Researcher: The target is the type IV pilus assembly protein PilF from Paludibacterium: MLAILPAATFATAPLHELASLHVQLAFEYAKANQPGFALDAANRAVQVGEDFAPAWLARAHVHAMLSRDNEAERDYRQALTLAPENGEANNNFGLFLCRRGRLDDGARHLRRALVDPRYTSRETAYLNLGRCSLMADQAQQAIDHWLSALRAKPAYAPALRQLAALYTKQGSVELASYYFGRLIEHAGPLEAEDLLLGVGLARLSGDRVREEAYVGELRARFPDSRETQQLLSGI

The starting minibinder is: MAEEIEEAFKKLEESVDPRIENGEPNHEQVRELLDFYEDFIEVTEDLGLTPEEEEYFVKRLSSIIRRIIKGFVKQEKKKK

Modeller: None of these binders has been made or tested, so structures and outcomes alike are predictions.

Researcher: The first candidate is H27F/I41T. Binder H27 hydrogen-bonds to target Y29 and rests against F37, while binder I41 meets target P14 and L15.

Modeller: The modelled interface deteriorates sharply. F27 lies against target L25, E28 and Y29 without the hydrogen bond, and T41 makes no lasting contact. Threonine may be too small and polar for that nonpolar patch, though either edit could be responsible.

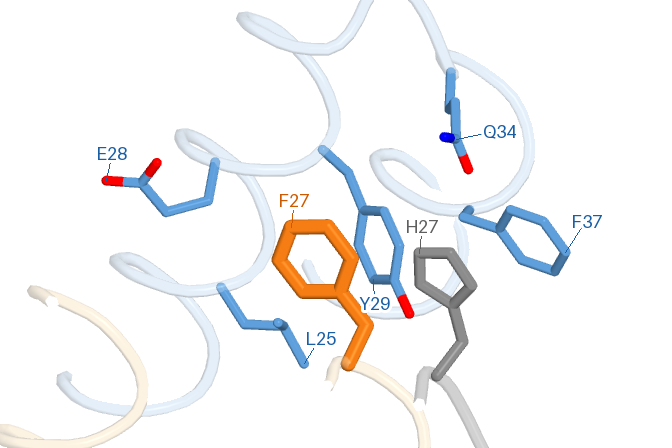
H27F near target L25, E28, Y29 and F37, with the old side chain gray, the new orange and target residues blue. The close-ups each come from a single predicted structure, whose polar contacts are dashed; only those that persist from model to model count as bonds in the text.

Researcher: What about R31L/E38Q/R66W/I69V? Binder R31 has no stable partner, E38 touches target L18, R66 bonds to target E17 and Q24, and I69 meets target Q24 and L25.

Modeller: Predicted affinity is much lower. L31 reaches target R44, Q38 keeps L18, and V69 retains only L25. W66 covers target L21 and Q24 but cannot form the E17 salt bridge, a plausible part of the cost.

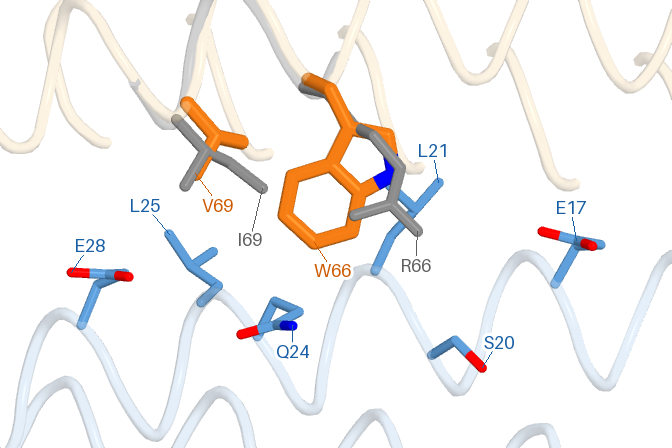
R66W and I69V with target E17, L21, Q24 and L25.

Researcher: And H27W/I65L? Binder H27 sits by target Y29 and F37, and I65 against target L21.

Modeller: This is far less likely to bind, by the model, which finds no reliable placement for it. Tryptophan may crowd the target's aromatic rings, but there are no contacts to confirm that or to clear I65L.

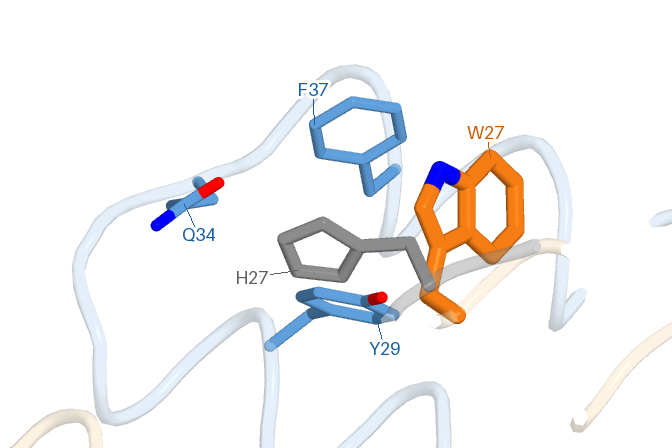
H27W with target Y29, Q34 and F37.

Researcher: Next is V73F/K77R, in the binder's third helix. V73 touches target E28, and K77 has no regular contact.

Modeller: The modelled interface improves, and this becomes the reference. F73 spreads across target L25, E28, Y29 and A32, while R77 forms a salt bridge with E28 despite the like charge of target K31 nearby. The added burial and charge pairing may both help, outweighing the lost bridge from binder D35 to target R44.

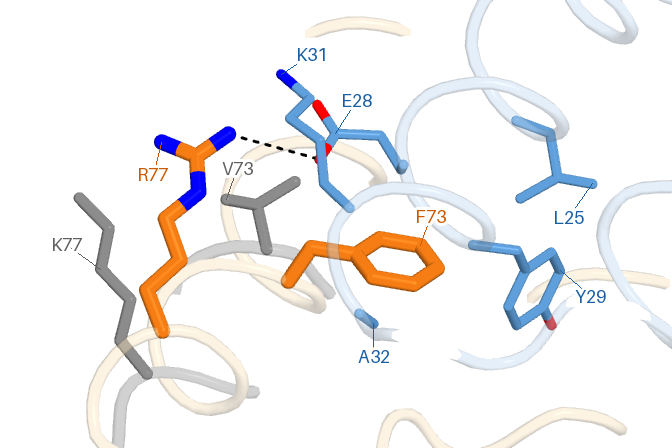
V73F and K77R with target L25, E28, Y29, K31 and A32.

Researcher: On that reference, consider V30L/Y37W/R66Y/R77E. Binder V30 meets target L25, and Y37 hydrogen-bonds to the backbone of target P14. R66 and R77 pair with target E17 and E28.

Modeller: It is a much poorer predicted binder. L30 only grazes the target, W37 keeps contact without the hydrogen bond, Y66 holds just target Q24, and E77 disengages. Losing the salt bridges to the target's glutamates probably contributes.

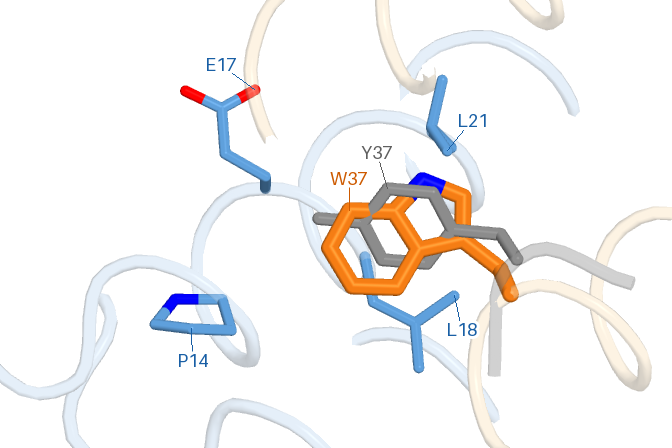
Y37W with target P14, E17, L18 and L21.

Researcher: How does F9L/R66K fare? Binder F9, in the first helix, has no steady target contact. R66 bonds to target E17, S20 and Q24 and leans on L21.

Modeller: The pair is expected to reduce affinity. L9 stays off the target, and K66 keeps only L21. Lysine preserves the charge but apparently cannot reproduce the network of arginine's broad guanidinium group. F9L could also affect the binder's fold.

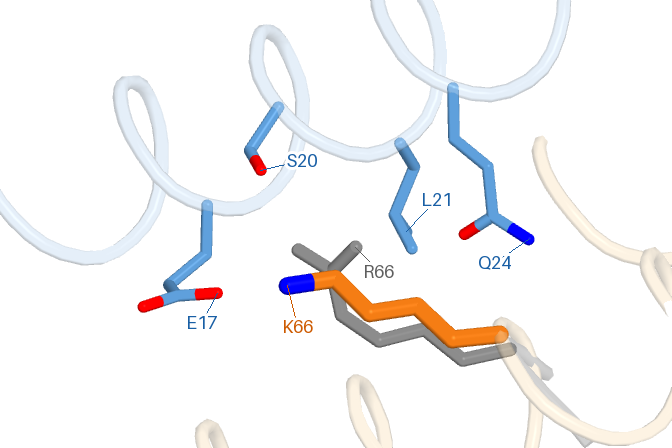
R66K with target E17, S20, L21 and Q24.

Researcher: Take L34M/I69V/F73V/E76I. Binder L34 meets target L21 and H22, and F73 covers the patch around target Y29. I69 and E76 only brush the target.

Modeller: Predicted affinity is about the same, so the reference stays. V73 retreats to target E28, but I76 picks up E28 and Y29, M34 adds L18, and V69 meets L21 and L25. These gains may compensate for the missing ring.

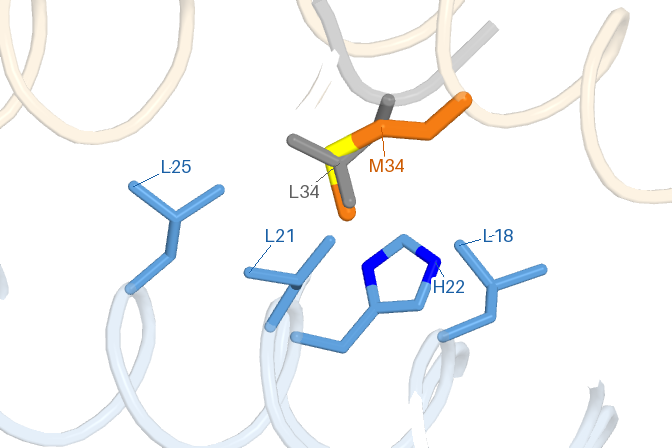
L34M with target L18, L21, H22 and L25.

Researcher: What of S62A/F73I? Binder S62 hydrogen-bonds to target E17, and F73 spans target L25 to A32.

Modeller: This is less likely to bind, by the model. A62 touches target E17 and L21 but has no hydroxyl to donate, and I73 reaches only E28 and Y29. The lost bond, the reduced coverage or both could account for it.

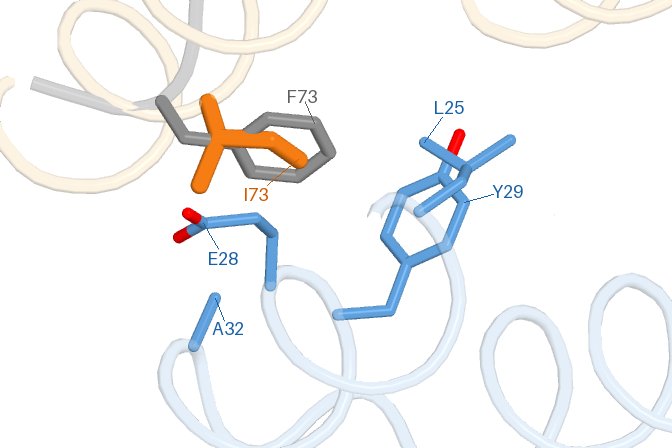
F73I with target L25, E28, Y29 and A32.

Researcher: Then S62N/R66K, where both original residues bond to target E17.

Modeller: The modelled interface deteriorates. The binder shifts, leaving N62 and K66 against target L21 and neither bonded to E17. Polarity alone seems insufficient here, with side-chain geometry mattering too.

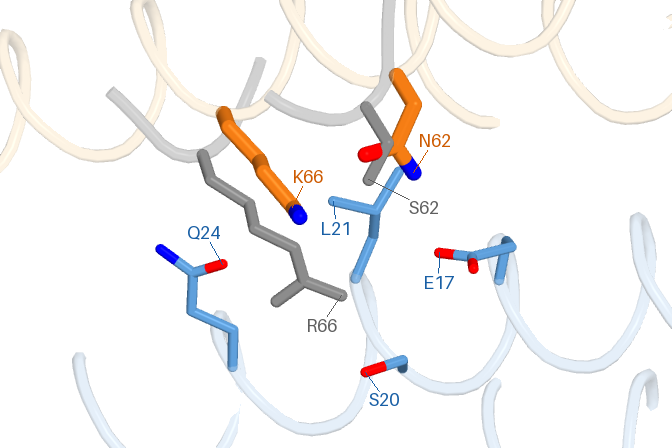
R66K and S62N with target E17, S20, L21 and Q24.

Researcher: Now V30I/R31D/Y37L/K70T. Binder V30 meets target L25, and R31 lacks a partner. Y37 bonds to target P14 and touches E17, L18 and L21, while K70 skims target Q24 and E28.

Modeller: This is a better predicted binder and the new reference, carrying these edits along with F73 and R77. I30 keeps target L25, D31 grazes it, L37 touches just L18, and T70 hydrogen-bonds to Q24. Binder I41 also gains target L18, and V58 gains E17. The smaller residue at 37 may let the helices settle differently, but no edit can be credited alone.

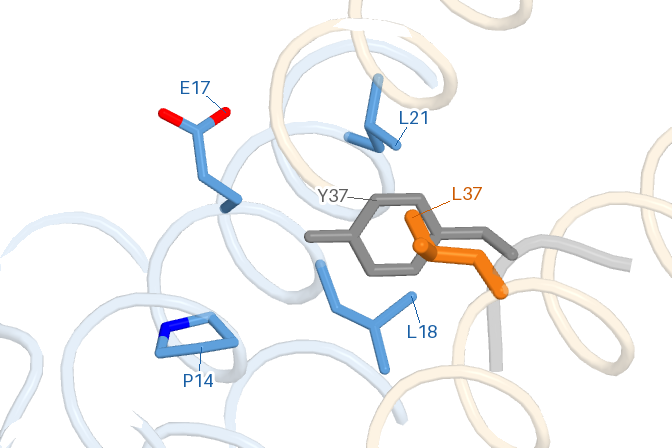
Y37L with target P14, E17, L18 and L21.

Researcher: What happens with H27A/I41L? Binder H27 still engages target Y29 and F37, and I41 meets target P14 and L18.

Modeller: Predicted affinity is essentially unchanged, and the reference stands. A27 hardly reaches target Y29, while L41 adds L15. Either the histidine's bond is dispensable or leucine makes up for it, so the earlier trouble at 27, if it arose there, may reflect bulk.

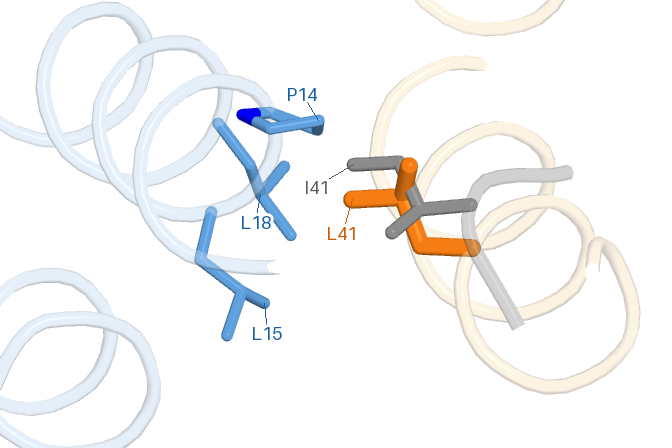
I41L with target P14, L15 and L18.

Researcher: And E38M/P51D? Binder E38 lies against target L18, and P51 against target F10.

Modeller: It is about as likely to bind, by the model, and is not carried forward. M38 touches target L15 as well as L18, while D51 leaves F10. A nonpolar gain may offset a nonpolar loss, or both may matter little.

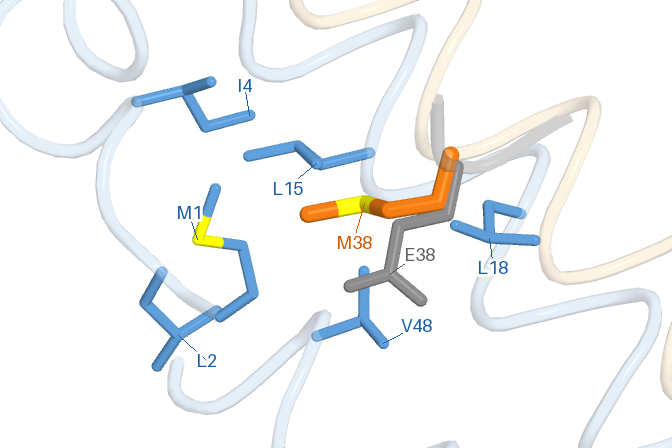
E38M with target L15, L18 and V48.

Researcher: Consider D31W/E38I/E52V/S62N. Binder D31 grazes target L25, E38 touches target L18, E52 has no settled contact, and S62 bonds to target E17.

Modeller: It is a far poorer predicted binder, with no dependable bound arrangement. Bulk at 31 or the loss of serine's bond might contribute, but contacts offer no explanation.

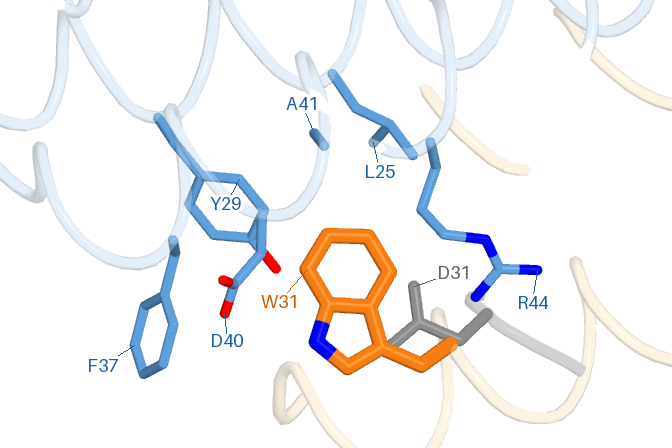
D31W with target L25, Y29, F37 and R44.

Researcher: What about D31A/E38R/E55P/R66E? Binder D31 and E38 sit by target L25 and L18, E55 has no consistent partner, and R66 pairs with target E17.

Modeller: These edits are expected to reduce affinity greatly, and the binder's position becomes uncertain. On general chemistry, E66 could repel target E17, and proline at 55 could distort the third helix.

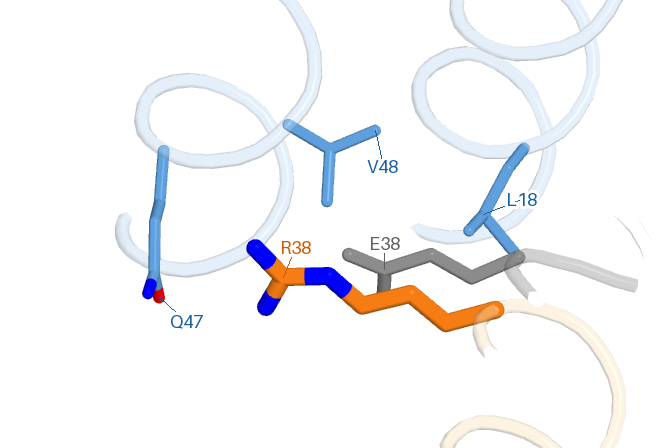
E38R with target L18, Q47 and V48.

Researcher: Next is E55F/F73Y. Binder E55 is unengaged, and F73 contacts target L25, E28, Y29 and A32.

Modeller: Predicted affinity is lower. F55 reaches target A13 and P14. Y73 keeps target E28 and hydrogen-bonds to Y29, but gives up L25 and A32. The hydroxyl may draw the ring away from nonpolar partners, though E55F could share the blame.

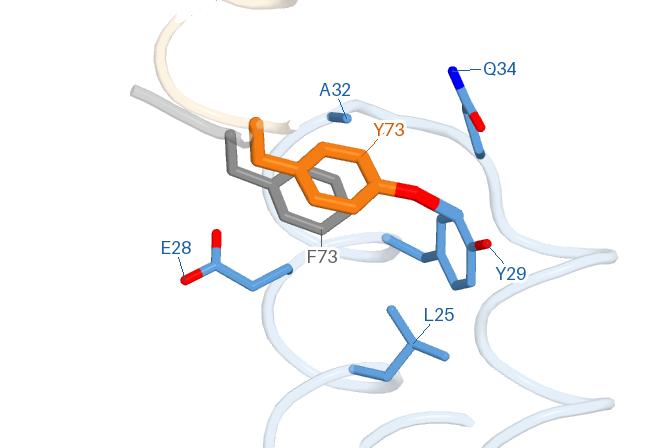
F73Y with target L25, E28, Y29 and A32.

Researcher: And I41V/F73M? Binder I41 meets target P14 and L18, and F73 covers target L25 through A32.

Modeller: The modelled interface deteriorates badly. V41 loses target L18, and M73 loses L25 and A32. Thinner nonpolar contact at both ends of the site is the likely cause, despite new hydrogen bonds around target A32 and Q34.

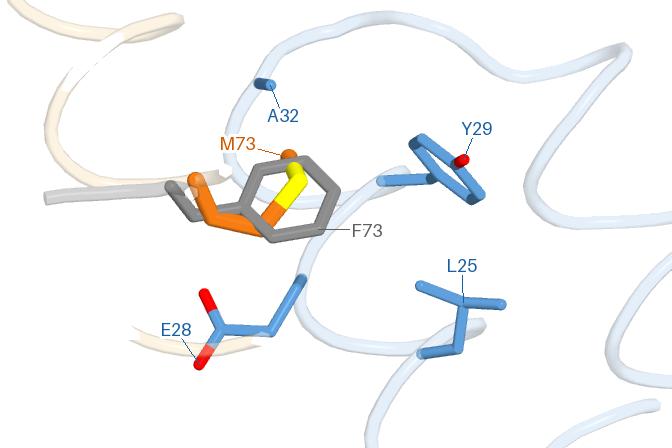
F73M with target L25, E28, Y29 and A32.

Researcher: Which design is best overall?

Modeller: The reference carrying V30I/R31D/Y37L/K70T/V73F/K77R is a far better predicted binder than the start, with a confidently modelled interface: MAEEIEEAFKKLEESVDPRIENGEPNHEQIDELLDFLEDFIEVTEDLGLTPEEEEYFVKRLSSIIRRIITGFFKQERKKK

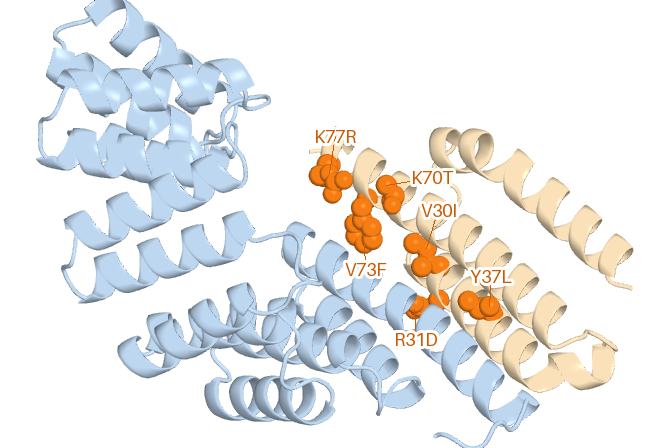
The final complex, target pale blue and binder pale orange, with side chains that differ from the start as orange spheres.

Researcher: What does this target want from a binder?

Modeller: The predictions favor nonpolar side chains along the target's helical stripe of L18, L21 and L25, supplied by binder I30, L34, L37, I41, I65 and I69. Position 41 appears to need isoleucine or leucine. At 73, phenylalanine gives the widest coverage, although valine is tolerated alongside other edits that add contact.

Beside that stripe, they favor well-fitted polar partners: binder S62 and R66 for target E17, R66 and T70 for target Q24, and R77 for target E28. Every candidate replacing S62 or R66 is a poorer predicted binder, even with lysine at 66.

Since the edits come in groups, the cautions are inferences. The predictions argue against large aromatics at binder 27, smaller residues at 41, acidic residues facing target E17 or E28, and proline inside the third helix.